Tuning a minibinder against a ribonuclease P protein

The starting design is an 85-residue helical minibinder that rests its fourth helix on a sheet of the target and runs its tail along an exposed strand. The target is the ribonuclease P protein component of an Anaerolineae bacterium.

Target sequence: MQRARRIASAADFAIVRQQGRAYRDAGLVLLVRANGGDCTRFGFVTSKRLGGAVVRNRLRRLMREAARNSAAEMEPGFDVVAIATKAAVGLGYQEIRESFRSLSRKAGLMVDAS

Starting design: QDALDLAVDLMEAVEDGKDAGKLWRELSKFLSEDRAKELNKLVKTLEELKKSGDKEAFEEAAQELFNKLIYMAFDHEDFEIEFEQ

In silico complex, binder last:
Amino acid sequence: MQRARRIASAADFAIVRQQGRAYRDAGLVLLVRANGGDCTRFGFVTSKRLGGAVVRNRLRRLMREAARNSAAEMEPGFDVVAIATKAAVGLGYQEIRESFRSLSRKAGLMVDAS
Amino acid sequence: QDALDLAVDLMEAVEDGKDAGKLWRELSKFLSEDRAKELNKLVKTLEELKKSGDKEAFEEAAQELFNKLIYMAFDHEDFEIEFEQ
Repeated sequence: MQRARRIASAADFAIVRQQGRAYRDAGLVLLVRANGGDCTRFGFVTSKRLGGAVVRNRLRRLMREAARNSAAEMEPGFDVVAIATKAAVGLGYQEIRESFRSLSRKAGLMVDAS
Repeated sequence: QDALDLAVDLMEAVEDGKDAGKLWRELSKFLSEDRAKELNKLVKTLEELKKSGDKEAFEEAAQELFNKLIYMAFDHEDFEIEFEQ
């Protein structure tokens, strides 16, 4: 699934923001809410204050790649919004991936197959 | 400074038992006086729960404060959002 435009993003984001549970570390914040459906959906968020368009696009791409690489190990049926903080600007992919996965474990999103 | 970044730093300070006054003053610049009063009450609740040693109640109140701070950060900043299934 590449660039799915599945929903009215403002309405779904407002619900996740208002009702979701937040998990944080220095680089990322995850907002997580059960969506009542059979698929987990991801949103990737950057503030325009993080830097120029190249910086912001890179961070969303890294978060998207981390989510894509983790998706097979994640519970279905959730809306997950990953938000980069200013501390994320200097991080590489492995640091973003570790943060995303650690926060996903805190949120109970990772399926522990043993 | 971003309201999101200040919110993250504030929560770290409160959870570590450190003085959060400077961070709160900076964060309150993004809030109306009414919202600042509302959130200050939650910070004081966290201080009381920390003194009582009730870790579960502290975690629940901390989660509530952070969710409210995130909600308000998105009211005051321009964000770019991409969705993917």

Every structure and outcome here comes from computational prediction, and real binding may differ.

From the fourth helix, binder Phe66, Ile70 and Phe74 cover target residues including Val29, Leu31 and Val45. In the tail, binder Glu80, Glu82 and Glu84 pair backbones with the target and form salt bridges to its arginines. Each trial mutates the template, meaning the best binder so far, and is compared with it.

What happens when p.Glu80Asp shortens an acid in the tail?

Result: The variant ties with the template in silico. Aspartate keeps the backbone hydrogen bond to target Thr46 and the salt bridges to Arg56 and Arg60, so either length seems to serve here. The template stays.

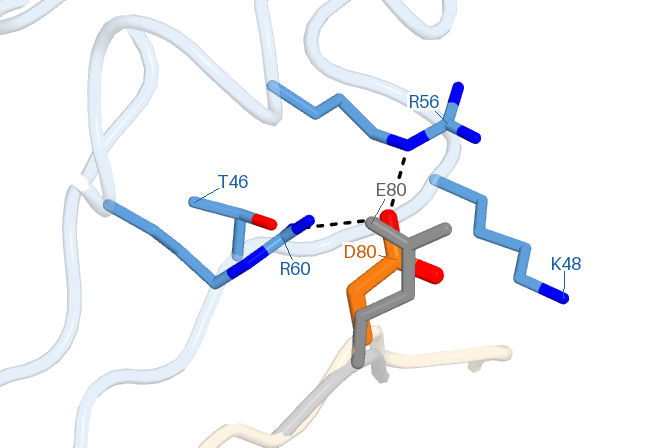
p.Glu80Asp beside target Thr46, Lys48, Arg56 and Arg60, with the old side chain gray, the new one orange and target residues blue. Here and below, any dashes link polar atoms that lie close in one sampled model; the text counts only contacts that most of the models share.

How does a larger ring in the fourth helix, p.Phe74Trp, fare?

Result: In silico, it is about level with the template. Tryptophan retains phenylalanine's contacts with target Phe13, Arg17, Val45 and Ile83 and adds Leu31. There is apparently room, but no reward for filling it, and phenylalanine remains.

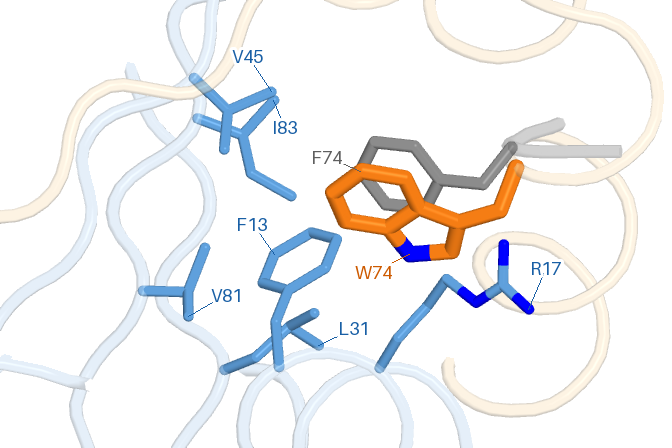
p.Phe74Trp among target Phe13, Arg17, Leu31, Val45 and Ile83.

Does p.Gln85Asn, at the binder's tip, matter?

Result: Performance in silico hardly moves. Glutamine only grazes target Thr40 and Arg41, whereas asparagine lies against Gln2, Arg3 and Arg6. A free chain end may swap partners cheaply. The template is unchanged.

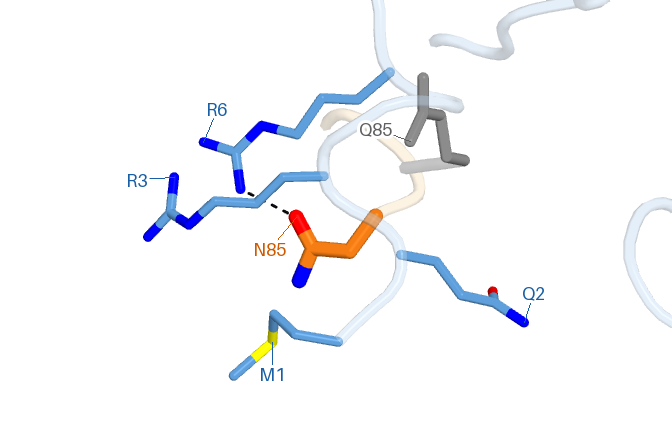
p.Gln85Asn near target Gln2, Arg3 and Arg6, with the old binder laid onto the new pose.

What about shortening another tail acid, with p.Glu82Asp?

Result: This trial is a draw in silico, and glutamate stays. Both acids pair backbones with target Phe44 and form salt bridges to Arg60 and Arg64, probably because long, flexible arginines can meet either one.

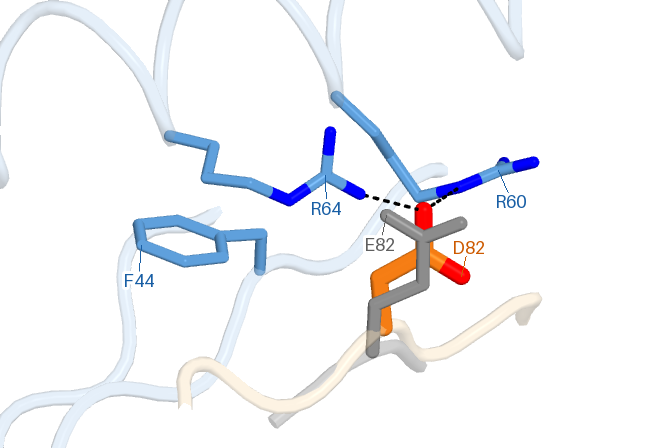
p.Glu82Asp with target Phe44, Arg60 and Arg64.

What follows from combining p.Phe66Trp, p.Glu80Trp and p.Glu82Gln?

Result: The variant underperforms by a wide margin in silico and is dropped. It has no reliable pose from which to read contacts. Removing acids that face target Arg56, Arg60 and Arg64 is a plausible cause, as is enlarging the ring against Val29, but this trial cannot separate them.

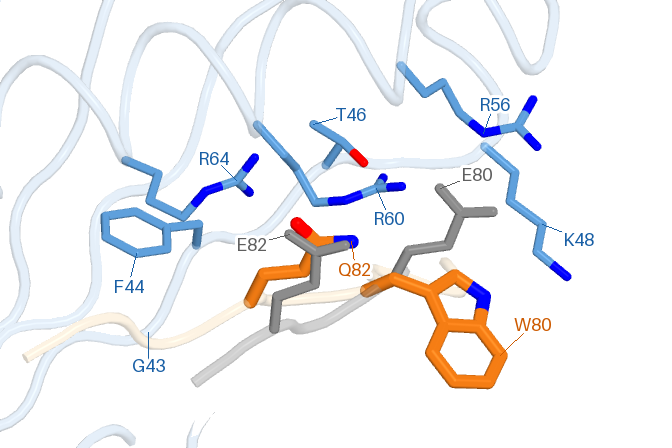
p.Glu80Trp and p.Glu82Gln near target Arg56, Arg60 and Arg64, with the variant laid onto the earlier design's pose.

How does a hydrophobic tip, p.Gln85Leu, compare?

Result: It matches the template in silico and is not kept. Leucine settles against target Arg41, which glutamine merely brushes. With asparagine also neutral, this position appears to contribute little.

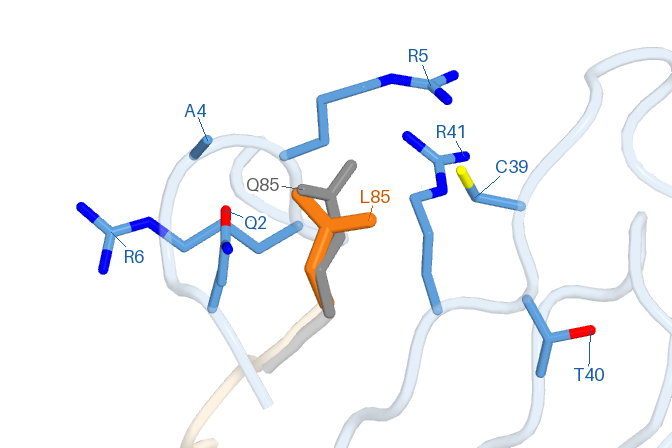
p.Gln85Leu near target Thr40 and Arg41.

What does p.Phe66Trp do alone in the fourth helix?

Result: It underperforms the template in silico. Phenylalanine lies against target Ala22, Arg24 and Val29, while tryptophan loses Arg24. The larger ring probably fits this patch less well and may account for part of the triple mutant's decline. Phenylalanine stays.

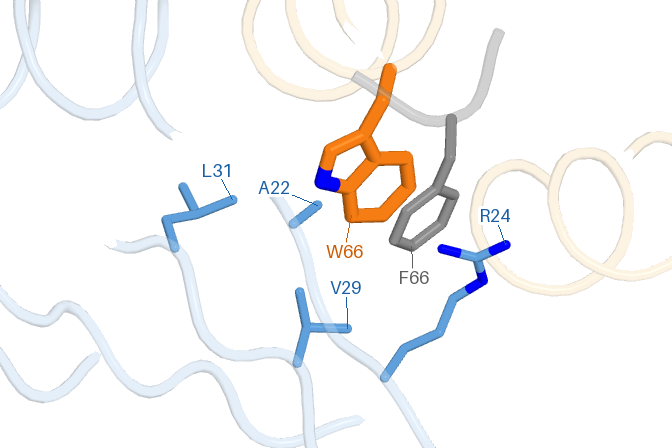
p.Phe66Trp against target Ala22, Arg24 and Val29.

What if p.Ile81Gly removes a side chain from the tail?

Result: The variant outperforms in silico and becomes the template. Isoleucine's packing on target Phe13 and Val45 gives way to a backbone hydrogen bond with Ile7. Binder Phe83 gains target Arg41 and Phe42, and binder Asp75 forms a salt bridge with target Arg17. Glycine's flexibility may let the tail settle more comfortably.

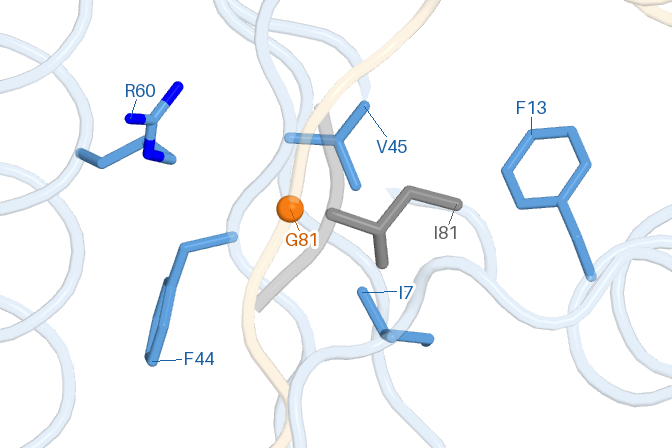
p.Ile81Gly near target Ile7, Phe13 and Val45.

And what comes of p.Phe83Pro, further along the tail?

Result: Proline outperforms the template in silico and is carried forward. Phenylalanine contacts target Ile7, Arg41, Phe42 and Gly43 and pairs backbones with Arg5; proline instead rests on Ala8, Ser9, Ala10 and Phe13. Binder Gly81 and Glu82 lose their backbone bonds to target Ile7 and Phe44. Proline restricts the backbone and lacks an amide hydrogen, which may favor this new route.

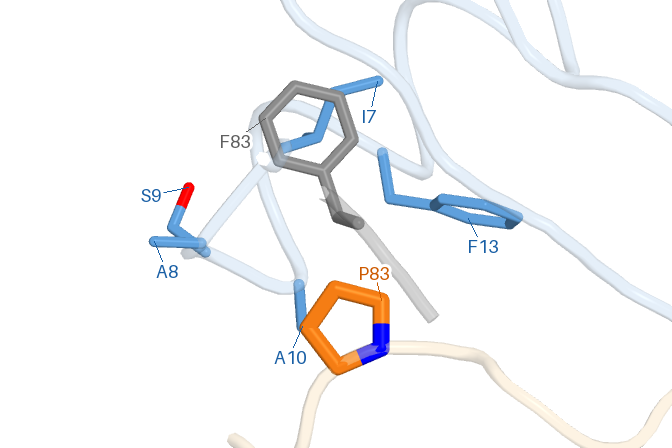
p.Phe83Pro by target Ala8, Ser9, Ala10 and Phe13, with the old binder laid onto the new pose.

How does p.Glu80Asp behave in the current tail?

Result: This time it underperforms in silico, so glutamate remains. Aspartate keeps the bonds to target Thr46, Arg56 and Arg60 and adds a salt bridge to Lys48, so local contacts do not explain the drop. Elsewhere, binder Ile70 loses target Val29 and binder Tyr71 loses target Gln19, which might contribute.

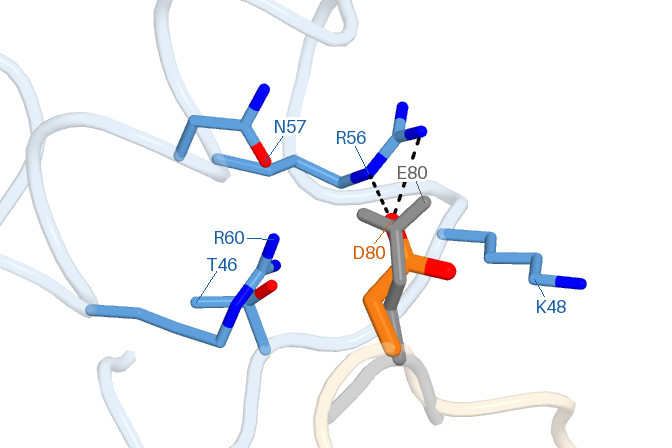
p.Glu80Asp with target Thr46, Lys48, Arg56 and Arg60.

What does p.Asp5Glu do in the first helix?

Result: The variant keeps pace with the template in silico and is not adopted. Aspartate touches target Lys86; the longer glutamate also reaches Thr85 and hydrogen-bonds to the Lys86 backbone. Possibly offsetting this, binder Asp2 loses its hydrogen bond to target Ser47, and binder Asp9 its salt bridge to target Lys86.

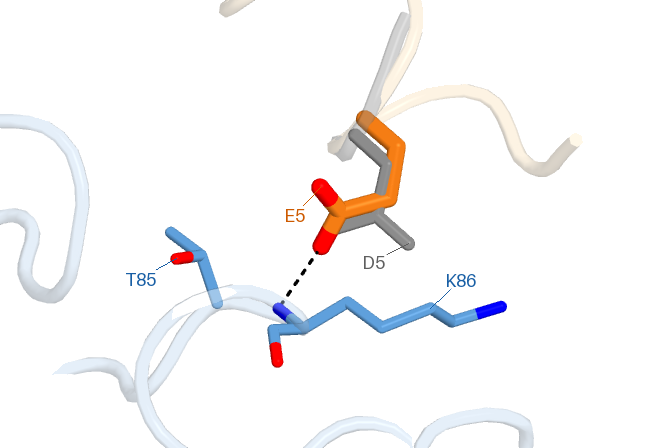
p.Asp5Glu beside target Thr85 and Lys86.

How do p.Asp5Glu, p.Asn67Thr and p.Glu80Asp fare together?

Result: The combination outperforms in silico, and all three enter the template. Binder Glu5 bonds to the backbone of target Lys86, and binder Asp80 adds the salt bridge to target Lys48. In the fourth helix, threonine keeps asparagine's hydrogen bond to the target's Ala22 backbone but gives up Gly20 and Arg21, while binder Gln63 gains a hydrogen bond to target Arg21. Threonine is never tested alone, so the gain could come from it or from the mutations acting together.

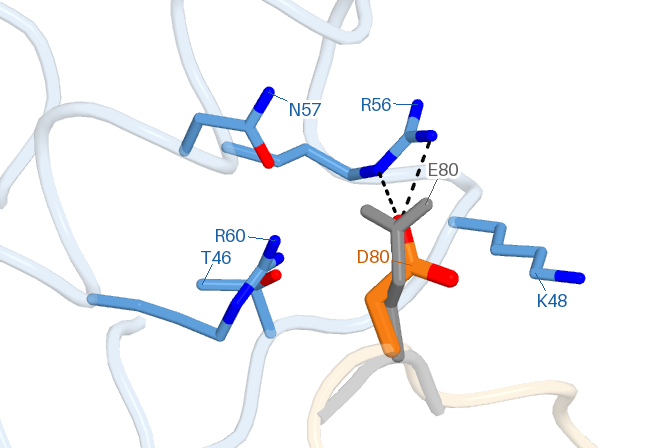
p.Glu80Asp, from the combined variant, with target Thr46, Lys48, Arg56 and Arg60.

Does swapping a tail acid for a hydrophobic residue, p.Glu82Met, make a difference?

Result: No real difference emerges in silico. In the rerouted tail, glutamate no longer pairs with the target's arginines and simply touches its Phe13, as methionine does. Charge now seems dispensable here, and the template stands.

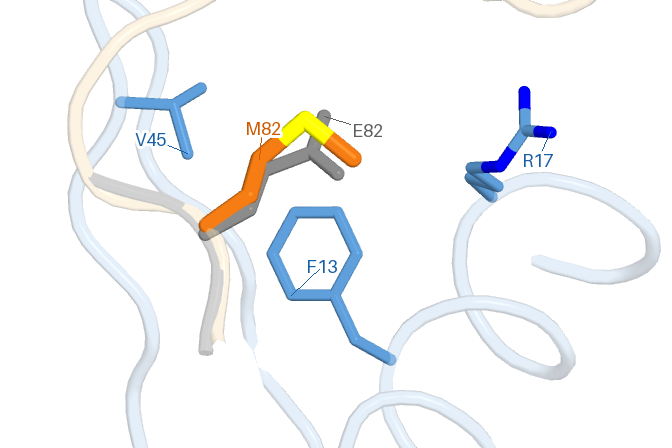
p.Glu82Met beside target Phe13.

What happens with the aromatic set p.Glu12Trp, p.Asp80Tyr and p.Glu84Trp?

Result: It underperforms heavily in silico and is discarded. The pose shifts. Where the glutamates made little contact, binder Trp12 meets target Asp25, and binder Trp84 meets target residues including Ile7, Val16 and Phe42. Binder Tyr80 keeps the backbone bond to target Thr46 but forfeits the salt bridges to Lys48, Arg56 and Arg60. That loss is a likely contributor, though no mutation is isolated.

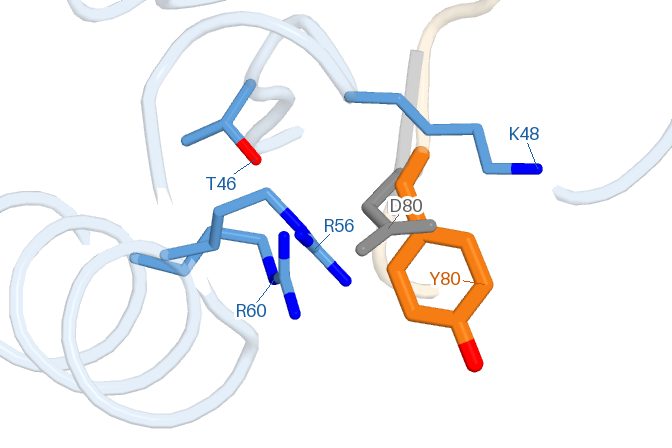
p.Asp80Tyr with target Thr46, Lys48, Arg56 and Arg60.

Where do p.Glu5Gln, p.Asp78Leu and p.Asp80Glu lead?

Result: They finish even with the template in silico and are not retained. Binder Gln5 preserves the bond to target Lys86. In the tail, leucine touches target Lys48 and pairs with its backbone just as aspartate does. Binder Glu80 loses the salt bridge to target Lys48 but holds Arg56 and Arg60. Keeping the backbone bonds and an acid at position 80 may be enough.

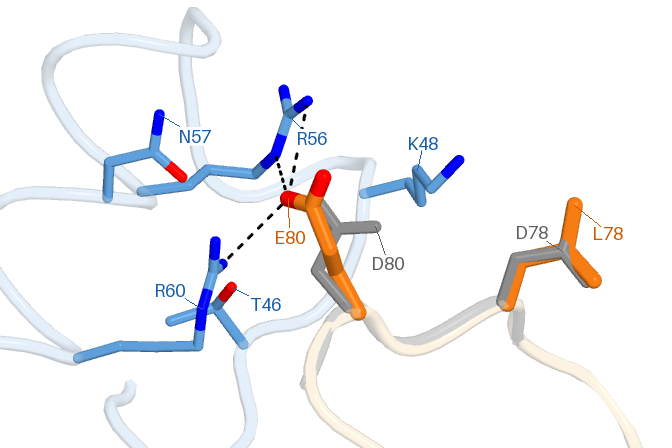
p.Asp80Glu and p.Asp78Leu near target Thr46, Lys48, Arg56 and Arg60.

What is the effect of p.Asp2Gly, near the binder's N-terminus?

Result: Glycine outperforms aspartate in silico and joins the template. Aspartate lies against target Arg49, which glycine scarcely reaches, and binder Glu77 now packs against target Ser47. Removing the side chain may give the tail room, although these small changes do not firmly explain the gain.

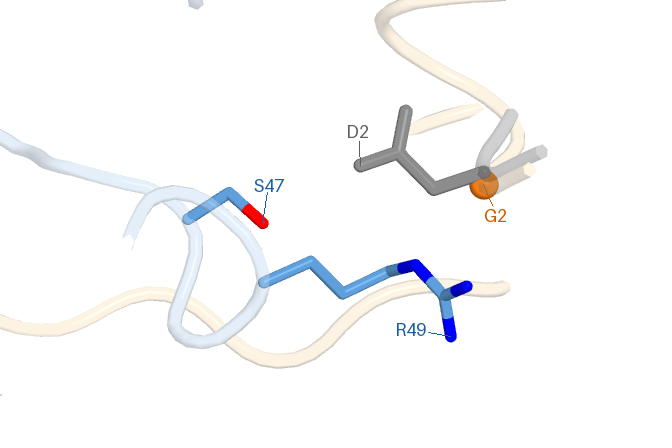
p.Asp2Gly near target Ser47 and Arg49.

What does p.Glu5Gln do by itself in the first helix?

Result: The two versions are comparable in silico, so glutamate stays. Each touches target Lys86 and hydrogen-bonds to its backbone, an interaction that needs no charge.

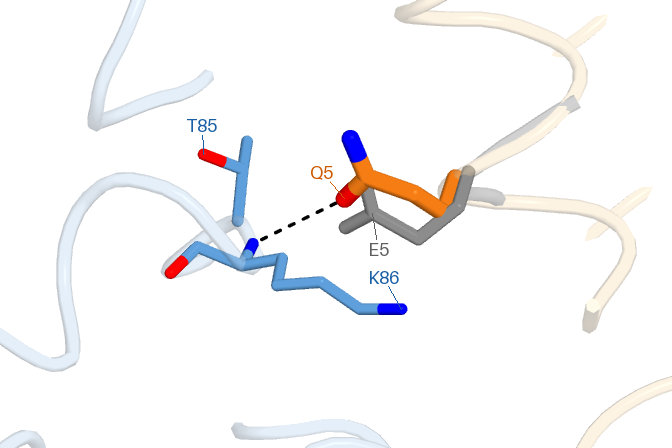
p.Glu5Gln beside target Thr85 and Lys86.

The best design overall carries p.Asp2Gly, p.Asp5Glu, p.Asn67Thr, p.Glu80Asp, p.Ile81Gly and p.Phe83Pro. It far outperforms the starting design in silico, with a confidently predicted interface.

Final design: QGALELAVDLMEAVEDGKDAGKLWRELSKFLSEDRAKELNKLVKTLEELKKSGDKEAFEEAAQELFTKLIYMAFDHEDFDGEPEQ

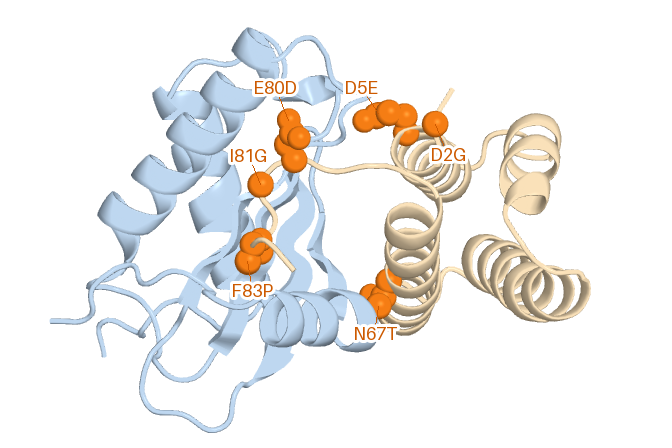
The final complex, with the target pale blue, the binder pale orange and side chains that differ from the start as orange spheres.

What, then, does this target want? The predictions favor a hydrophobic helix face, with binder Phe66, Ile70 and Phe74 covering target Ala22, Val29, Leu31, Val45 and Ile83. Position 66 prefers phenylalanine to tryptophan, while 74 accepts either. Alongside, polar binder Gln63 and Thr67 hydrogen-bond to the backbone of target Ala22, and binder Tyr71 to that of target Gly20.

In the tail, the predictions favor backbone pairing from binder positions 78 and 80 to target Lys48 and Thr46, with an acid at 80 facing target Arg56 and Arg60; its best length depends on context. Glycine at binder 81 and proline at 83 suit a route past target Ala8, Ser9 and Phe13. Glycine is also favored at binder position 2, while 5 takes glutamate or glutamine, and 82 and 85 tolerate the substitutions tried.

The changes to avoid are tryptophan at 66 and, more tentatively, an aromatic in place of the acid at 80, a feature of both combinations that fall furthest in silico.